# Fitting an antibody to the carrier domain of novobiocin biosynthesis protein H

Exposed backbone, acidic side chains and greasy patches lie side by side on this site, so a binder has to cover hydrophobic surface without leaving the neighboring polar groups short of partners. The target is the carrier domain of novobiocin biosynthesis protein H from Streptomyces niveus, and the binder is an antibody Fv. All structures and binding effects described here are computed, and none is measured in a laboratory.

Target sequence: GPRTPAEKVLCDIFRDLFDLVEIDVRSNFFEMGGNSILAVDLIQRAQEAGLTLMPRTVIDHPTIEQLAAIATLEE

Starting design: VH: QVQLVQSGAEVKKPGASVKVSCKAFGYIFTISQIHWVRQAPGQGLEWVGWINPEFGITRYAQKFQGRVTMTRDTSISTAYMELSRLRSDDTAVYYCARGPPGYPRVLDSWGQGTMVTVSS VL: DIQMTQSPSSVSASVGDRVTIACQASQYSPKTLNWYQQRPGKAPQLLIYKASTLQSGVPSRFSGSGSGTDFTLTINSLQPEDFATYYCQQNNGFSSTFGGGTKLEIK

The two are predicted to dock like this:
């Protein structure tokens, strides 16, 4: 399960994007069926929740665990 | 109009391989998933897997792991499914279907199907 | 893994009847469930996605409902063109599973 505030936020976003009840922080965004359009949606939702992610970051680090480790938390 | 056009029927012997093509029209090929679904004569639908054409990422049903390979050529908007070590129970119509970018697991457009017959 | 049980396997009904087709997951599953119609000799066509949303062009006599493990497709006021086999589909992020199908015959 998620271990950090960033992981919890990203888990919530992934569950909403993919209509899932449960999600593993090691799940790969693209292996779940993600694409470039959904990646833009992910970034926008993350920003609304106070996390800054760049489009390249999602491509290079496609798991919740990886993204959470890189994301910049802001207010 | 979204359209998926598949290659023609194939007759194969057990142990051979088959490669079915699916050419996409009417949308941006790279941003939608392509799923493959088969249907044996008189039977239901069976999901084989999908490919993300932008990145070449694939996911296969466990039953086909090790025997199926899905690829694409983005320059001609075409997806491919190759099934190896064919046996008679692989006889089926093989469909490609589009998973649009907002709902990649919803199959909103289907090809016409390709009959693959495996017989001695 | 999610296993989908679809019932009944076949049904005969008259024009104007209300028909209900069920799809049950073997365990609690993701909320995404889709319904497809396949007429004889044709490729399947999307009918309903996300359990209850009608695809563009689908007549309003079709409706979908359900959540968790139990989902239904309902056809109100059955028409002759509704002769087909109906399949449910469920996804959980890594894989996809179809139900066994329900063949609907019109009398």
């Amino acid at each position: 399960g998620p271990r950090t505030p960033a992981e919890k936020v990203l888990c919530d976003i992934f569950r909403d994007l993919f209509d899932l009840v449960e999600i593993d922080v090691r799940s790969n965004f693209f292996e779940m069926g993600g694409n470039s359009i959904l990646a833009v949606d992910l970034i926008q939702r993350a920003q609304e929740a106070g996390l800054t992610l760049m489009p390249r970051t999602v491509i290079d680090h496609p798991t919740i665990e990886q993204l959470a480790a890189i994301a910049t938390l802001e207010e | 109009q979204v359209q998926l056009v598949q290659s023609g029927a194939e007759v194969k012997k057990p142990g051979a391989s088959v490669k079915v093509s699916c050419k996409a029209f009417g949308y941006i090929f790279t941003i939608s998933q392509i799923h493959w679904v088969r249907q044996a004569p008189g039977q239901g639908l069976e999901w084989v897997g999908w490919i993300n054409p932008e990145f070449g990422i694939t996911r296969y049903a466990q039953k086909f792991q090790g025997r199926v390979t899905m690829t694409r050529d983005t320059s001609i908007s075409t997806a491919y499914m190759e099934l190896s070590r064919l046996r008679s129970d692989d006889t089926a119509v093989y469909y490609c279907a589009r998973g649009p970018p907002g709902y990649p697991r919803v199959l909103d457009s289907w090809g016409q199907g390709t009959m693959v017959t495996v017989s001695s | 893994d999610i296993q989908m049980t679809q019932s009944p396997s076949s049904v005969s009904a008259s024009v104007g009847d209300r028909v209900t087709i069920a799809c049950q997951a073997s365990q609690y599953s993701p909320k995404t469930l889709n319904w497809y119609q396949q007429r004889p000799g044709k490729a399947p066509q999307l009918l309903i996605y996300k359990a209850s949303t009608l695809q563009s062009g689908v007549p309003s006599r079709f409706s979908g409902s359900g959540s968790g493990t139990d989902f239904t497709l309902t056809i109100n006021s059955l028409q002759p063109e509704d002769f087909a086999t109906y399949y449910c589909q469920q996804n959980n992020g890594f894989s996809s599973t179809f139900g066994g199908g329900t063949k609907l015959e019109i009398k």

Antibody residues are labeled VH or VL and numbered sequentially along each chain, without a standard antibody scheme. At the start, VH CDR-H2 lies along target Phe30 to Ser36, CDR-H3 reaches target Ile37 and Leu38, and VL sits beside the loop containing target Asp19. Each step mutates the incumbent, the best design so far, and is compared with it.

Step 1. The mutations are VH Ile31Asn/Phe55Leu and VL Asn92Trp. VH Phe55 rests on target Phe30, while VH Ile31 grazes target Asn35 and Ile37, and VL Asn92 grazes target Leu20. Should the binder carry all three, its affinity is predicted to fall. No reliable pose emerges to show which is responsible, and the starting design stays.

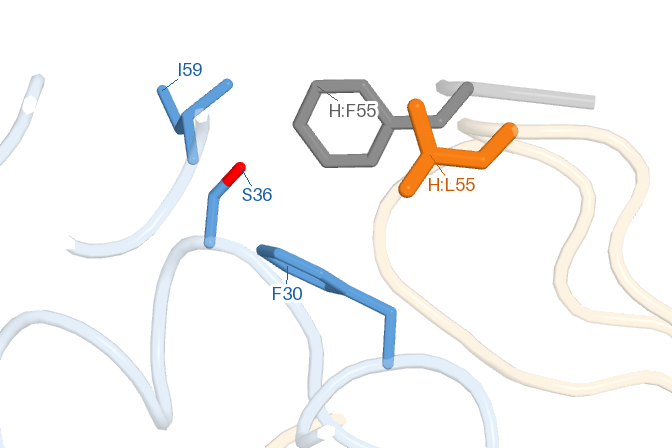
VH Phe55Leu, with the old side chain in gray, the new one in orange, and target Phe30, Ser36 and Ile59 in blue. Each close-up shows one of several predicted models, with close polar atoms joined by dashes; the discussion ignores those that don't recur across predictions.

Step 2. VH Glu54Asn changes a CDR-H2 residue that hydrogen bonds to target Ser36. For this variant, predicted association is strongly disfavored relative to the incumbent, and the pose is uncertain. Target Ser36 begins a helix, where a negative charge is often welcome, so the shorter, neutral asparagine may lack the reach, the charge or both.

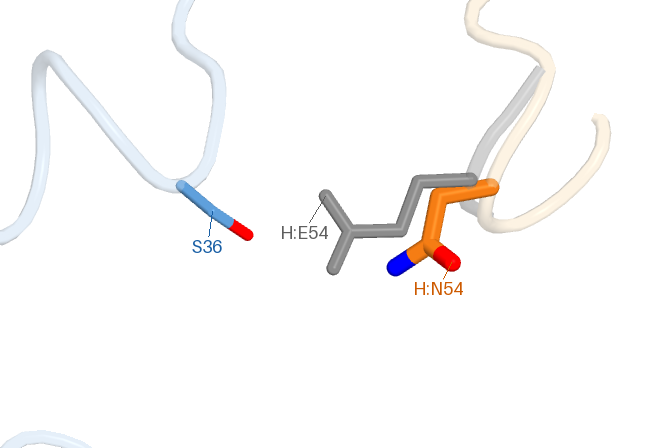
VH Glu54Asn beside target Ser36, with the variant laid onto the earlier pose.

Step 3. In VH Phe55Tyr/Pro101Ile, the old phenylalanine touches target Phe30, and the CDR-H3 proline lies against target Ile37 while its backbone hydrogen bonds to target Asn35. Predicted binding verdict: much worsened. There is no dependable pose. Losing the proline ring could loosen the loop, though the added hydroxyl could also be at fault.

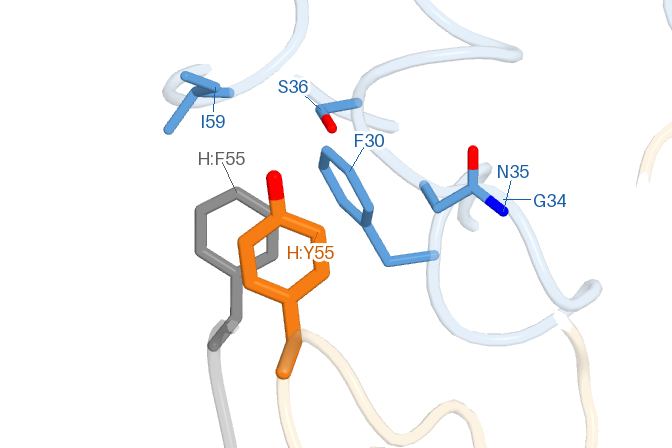
VH Phe55Tyr among target Phe30, Gly34, Asn35, Ser36 and Ile59.

Step 4. VL Pro30Lys/Gly93Pro replaces a CDR-L1 proline that brushes target Asp19 and a CDR-L3 glycine that brushes target Leu20, Glu31 and Met32. Computed binding strength seems higher than for the incumbent, and both mutations carry forward. The lysine lies against target Asp19 and hydrogen bonds to the Leu20 backbone, while the new proline covers target Leu20 and Met32. Proline plausibly adds nonpolar surface and stiffens its loop, but either mutation could supply the gain.

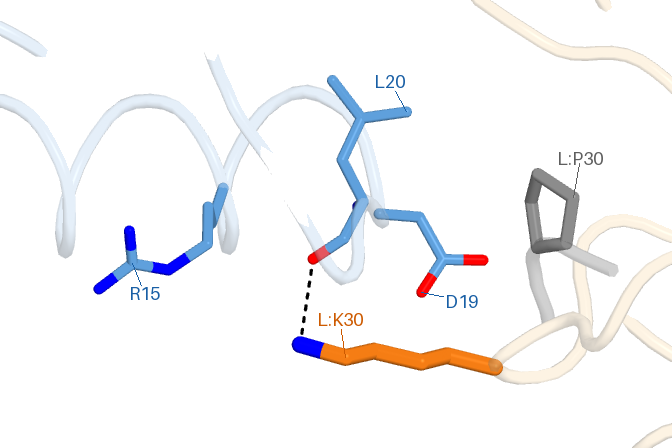
VL Pro30Lys near target Arg15, Asp19 and Leu20, with the old binder laid onto the new pose.

Step 5. VH Glu54Phe comes with VL Lys31Arg/Pro93Asp. The glutamate bonds to target Ser36, the proline covers target Leu20 and Met32, and the lysine has no lasting contact. The prediction enters this variant as a severely impaired binder, with no trustworthy pose. Removing a hydrogen-bonding acid and placing a charge by a greasy patch are both plausible costs.

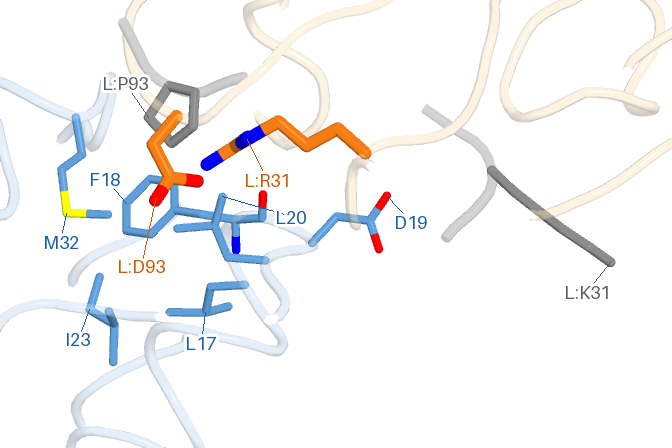
VL Lys31Arg/Pro93Asp laid onto the earlier pose, near target Phe18, Asp19, Leu20 and Met32.

Step 6. VH Gln33Trp joins VL Lys31Ser. The CDR-H1 glutamine hydrogen bonds to the backbone of target Gly33, and the lysine has no regular partner. Once these are made, the binder is expected to grip far more loosely than the incumbent. Its placement is unresolved, but a bulky indole may fit poorly so close to the target backbone.

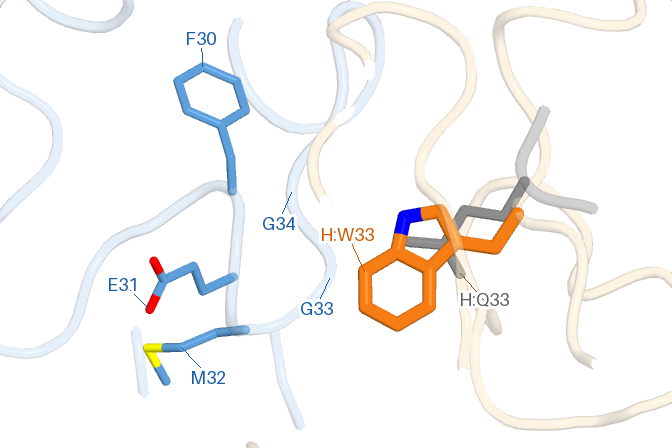
VH Gln33Trp facing target Phe30 through Gly34.

Step 7. VH Gly102Tyr changes a CDR-H3 glycine that only skims target Leu38. Should the binder carry it, its predicted affinity rises, and this variant becomes the incumbent. The tyrosine settles against target Ile37. This lone mutation earns the credit, probably because its ring covers hydrophobic surface that glycine cannot reach.

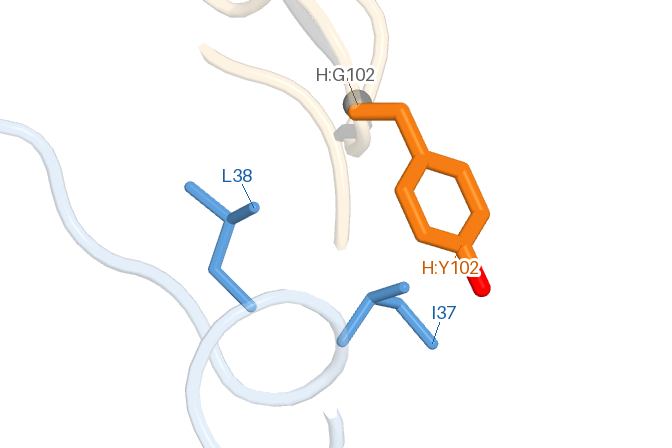
VH Gly102Tyr beside target Ile37 and Leu38.

Step 8. The pair is VH Asn52Thr and VL Pro93Trp. The CDR-H2 asparagine hydrogen bonds to the backbone of target Gly34, and the proline now touches target Phe18, Leu20 and Met32. Modelled association is heavily disfavored relative to the incumbent. Threonine meets target Gly33 without the old bond, and tryptophan lies on target Leu20 and Ile23. VL Lys30 loses its backbone bond, and new contacts, including a salt bridge from VH Arg59 to target Glu31, apparently fail to compensate.

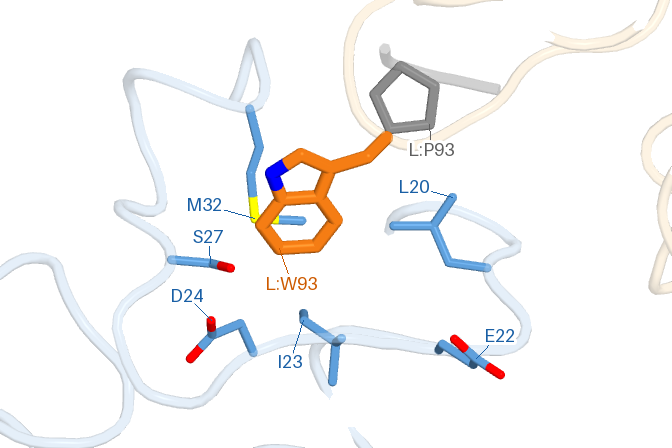
VL Pro93Trp near target Leu20, Ile23 and Met32, with the old binder laid onto the new pose.

Step 9. VH Gln33Asn/Ile57Leu accompanies VL Phe94Tyr. The glutamine bonds to target Gly33, the CDR-H2 isoleucine touches target Phe30 and Glu31, and the CDR-L3 phenylalanine now covers target Leu20 and Met32. Computed binding verdict: much worsened. Asparagine keeps the backbone bond, but leucine retains only target Phe30, and tyrosine trades its packing for a hydrogen bond to target Ser27. Reduced packing is a likely cause.

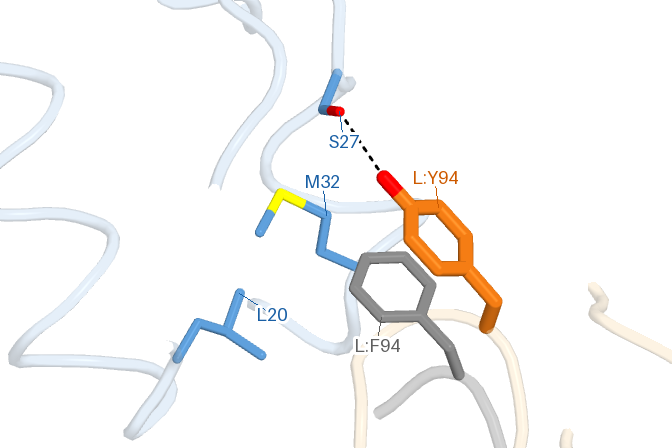
VL Phe94Tyr with target Leu20, Ser27 and Met32.

Step 10. VH Gln33Trp and VL Phe94Asn again change the partner of the target Gly33 backbone and the ring over target Leu20 and Met32. Predicted binding strength seems far lower than for the incumbent. Tryptophan presses on target Met32 and Gly33 without the hydrogen bond, VH Trp50 loses its contact with that glycine, and asparagine finds no stable partner. Crowding and lost hydrophobic cover may both contribute.

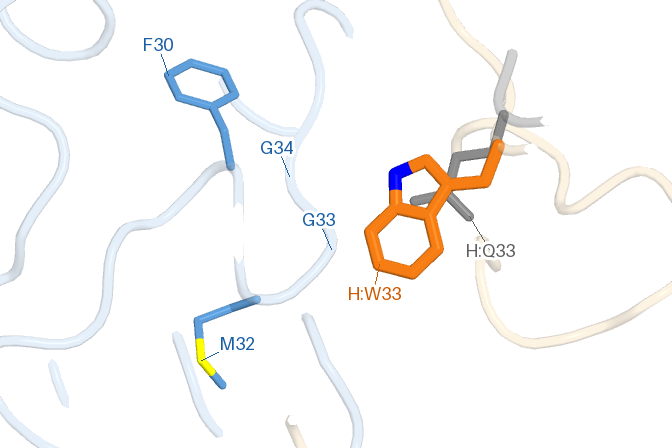
VH Gln33Trp against target Phe30, Met32, Gly33 and Gly34.

Step 11. VH Ile57Tyr/Arg105Gln comes with VL Phe94Ile. The old isoleucine touches target Phe30 and Glu31, the CDR-H3 arginine hydrogen bonds to the target Phe18 backbone, and the phenylalanine covers target Leu20 and Met32. The prediction enters this one as an improved binder, and all three mutations are kept. Tyrosine holds the same partners, glutamine has no persistent contact, and VL Ile94 keeps target Met32. VH Phe55 now also reaches target Ile59, so better CDR-H2 packing may outweigh the losses, though no mutation is isolated here.

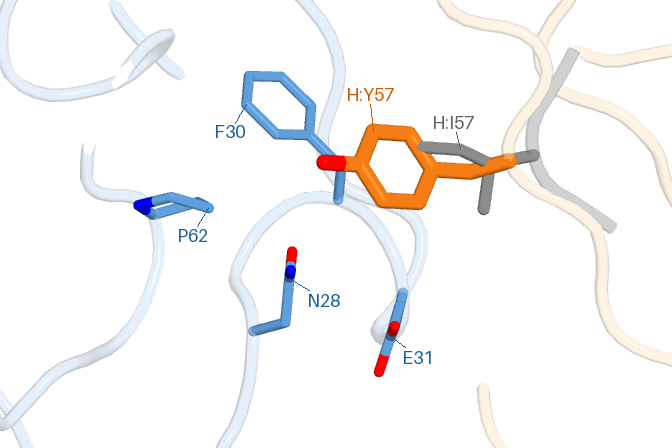
VH Ile57Tyr among target Asn28, Phe30, Glu31 and Pro62.

Step 12. VH Asn52Phe and VL Pro93Lys replace the amide bonded to target Gly34 and the ring on target Phe18, Leu20 and Met32. Once they are made, the modelled grip is far looser than the incumbent's. No pose is convincing, but phenylalanine cannot supply that side-chain hydrogen bond, and lysine's charge probably suits the nonpolar patch poorly.

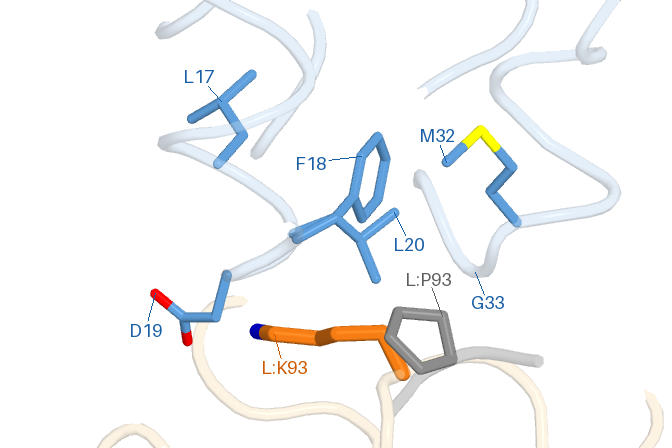
VL Pro93Lys near target Phe18, Asp19, Leu20 and Met32.

Step 13. VH Tyr57Leu/Tyr103Pro changes the tyrosine on target Phe30 and Glu31, plus a CDR-H3 tyrosine with no sustained target contact. Should the binder carry both, its affinity is expected to fall sharply. The pose is too uncertain to explain why. Leucine may cover less surface, or proline may distort the loop that carries VH Pro101 and Tyr102.

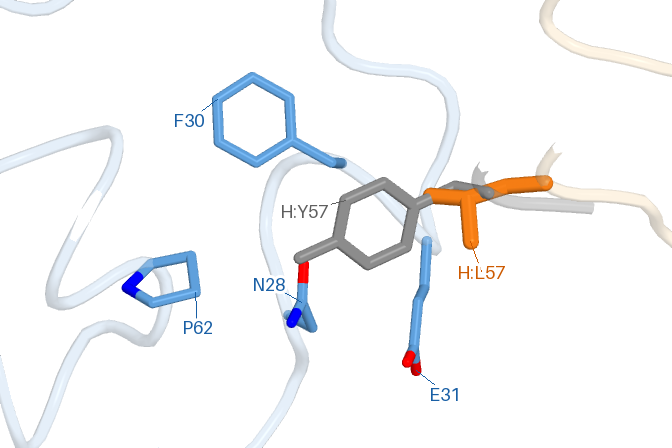
VH Tyr57Leu with target Asn28, Phe30, Glu31 and Pro62.

Step 14. VH Tyr57Met alone changes the ring lying on target Phe30 and Glu31. For this binder, predicted association is disfavored relative to the incumbent. Methionine touches the same residues, but VH Phe55 loses target Ile59. This suggests that the rigid tyrosine helps seat its neighbor in a way that a flexible chain does not.

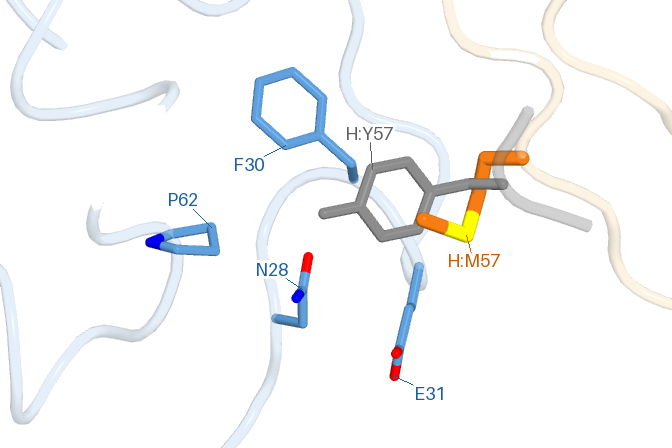
VH Tyr57Met with target Asn28, Phe30, Glu31 and Pro62.

Step 15. VH Glu54Arg/Pro101Leu joins VL Lys30Arg. The glutamate bonds to target Ser36, the proline engages target Asn35 and Ile37, and the lysine now only grazes target Asp19. Predicted binding verdict: much worsened, with no settled pose. Charge reversal and a less constrained CDR-H3 are both suspects, consistent with steps 2 and 3.

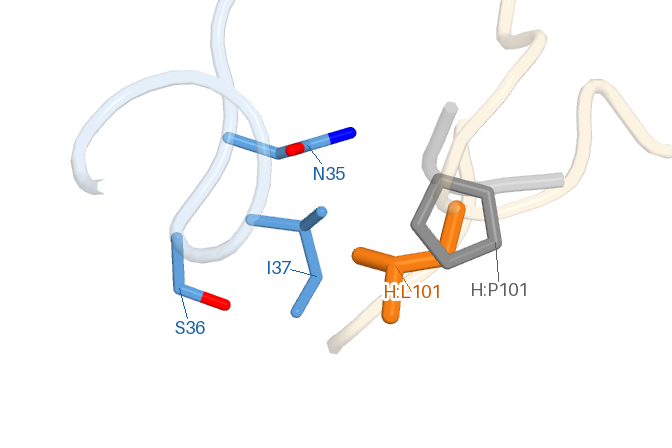
VH Pro101Leu beside target Asn35, Ser36 and Ile37.

Step 16. VH Asn52Asp and VL Thr32Ile change the partner of the target Gly34 backbone and a CDR-L1 residue resting on target Asp19. Computed binding strength seems far lower than for the incumbent. Isoleucine keeps that contact, but aspartate disengages and VH Phe55 loses target Ile59. VH position 52 may need an amide donor, which aspartate lacks despite its similar shape, although the VL mutation could share the blame.

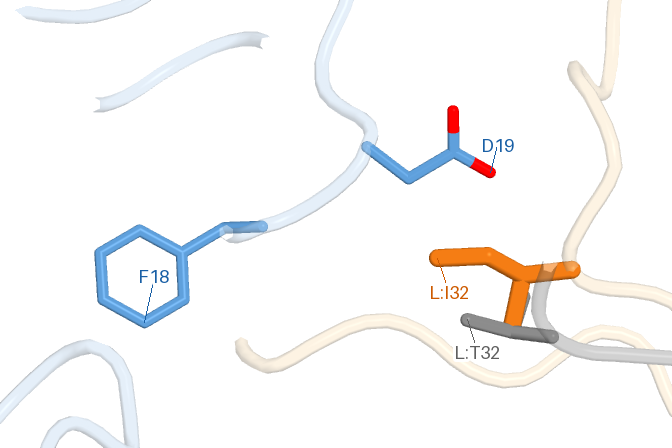
VL Thr32Ile beside target Phe18 and Asp19.

Step 17. VH Glu54Arg and VL Lys30Arg return with VH Pro101 left in place, changing the residues that bond to target Ser36 and graze target Asp19. The computed entry reads: severely impaired binder. VH Arg54 hardly meets the serine, while VL Arg30 forms a salt bridge with target Asp16 but approaches the like charge of target Arg15. The lost glutamate probably matters, and repulsion may add to the cost.

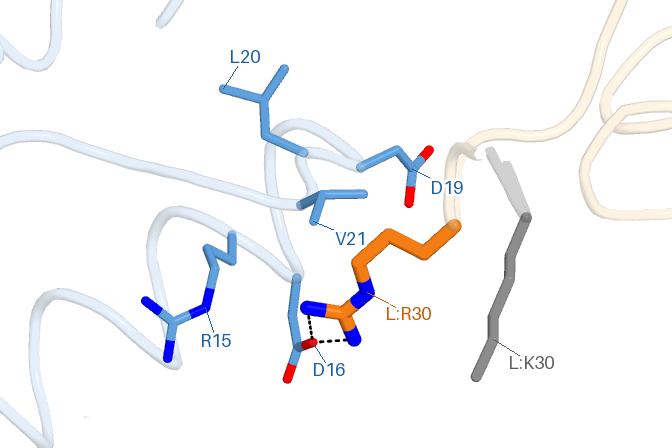
VL Lys30Arg near target Arg15, Asp16 and Asp19, with the old binder laid onto the new pose.

Step 18. VL Ser29Asp changes a CDR-L1 residue with no consistent target contact. Once it is made, the binder is predicted to grip about as tightly as the incumbent, which stays. Aspartate skims target Asp19, Leu20 and Val21, while VL Lys31 gains a bond to the target Asp19 backbone and contact with Leu20. These additions may be too peripheral to matter.

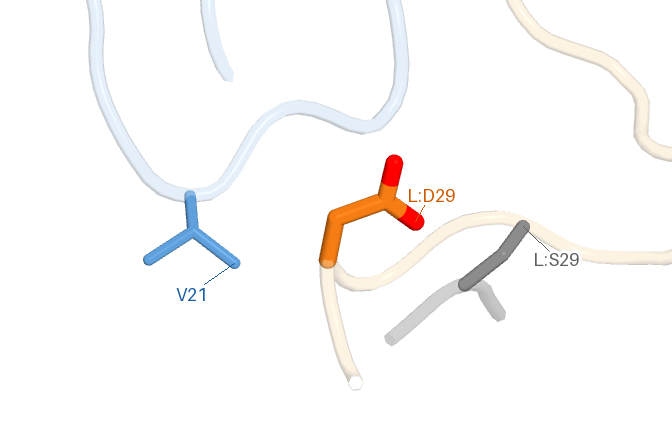
VL Ser29Asp near target Val21, with the old binder laid onto the new pose.

The best design overall is the step 11 variant, carrying VH Ile57Tyr/Gly102Tyr/Arg105Gln and VL Pro30Lys/Gly93Pro/Phe94Ile. Its predicted binding is far better than the start's, and its interface is modelled with confidence.

Final design: VH: QVQLVQSGAEVKKPGASVKVSCKAFGYIFTISQIHWVRQAPGQGLEWVGWINPEFGYTRYAQKFQGRVTMTRDTSISTAYMELSRLRSDDTAVYYCARGPPYYPQVLDSWGQGTMVTVSS VL: DIQMTQSPSSVSASVGDRVTIACQASQYSKKTLNWYQQRPGKAPQLLIYKASTLQSGVPSRFSGSGSGTDFTLTINSLQPEDFATYYCQQNNPISSTFGGGTKLEIK

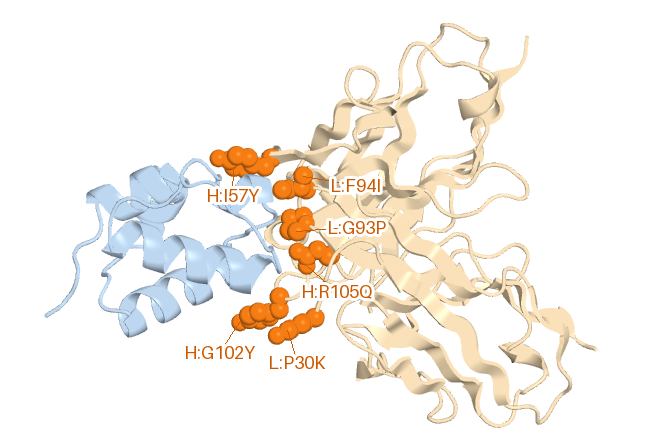
The final complex, with the target in pale blue, the binder in pale orange, and side chains that differ from the start as orange spheres.

For this target, the predictions favor precise polar contacts flanked by hydrophobic cover. At the center, they favor an amide at VH 52 for the target Gly34 backbone, a glutamate at VH 54 for target Ser36, and a proline at VH 101 presenting its backbone to target Asn35. Of these, only the glutamate is tested alone.

Around that center, they favor aromatic rings at VH 55 and 57 over target Phe30, and at VH 102 against target Ile37. VH Trp50 and Pro104 add packing but are never varied. The patch of target Phe18, Leu20 and Met32 appears to suit a compact proline at VL 93 with a nonpolar neighbor at VL 94.

The predictions disfavor replacing the central polar residues, and they disfavor variants with tryptophan at VH 33, charge or bulk at VL 93, or polar groups at VL 94, though these warnings rest mostly on combined mutations. They also argue against trading the central hydrogen bonds for a new salt bridge elsewhere.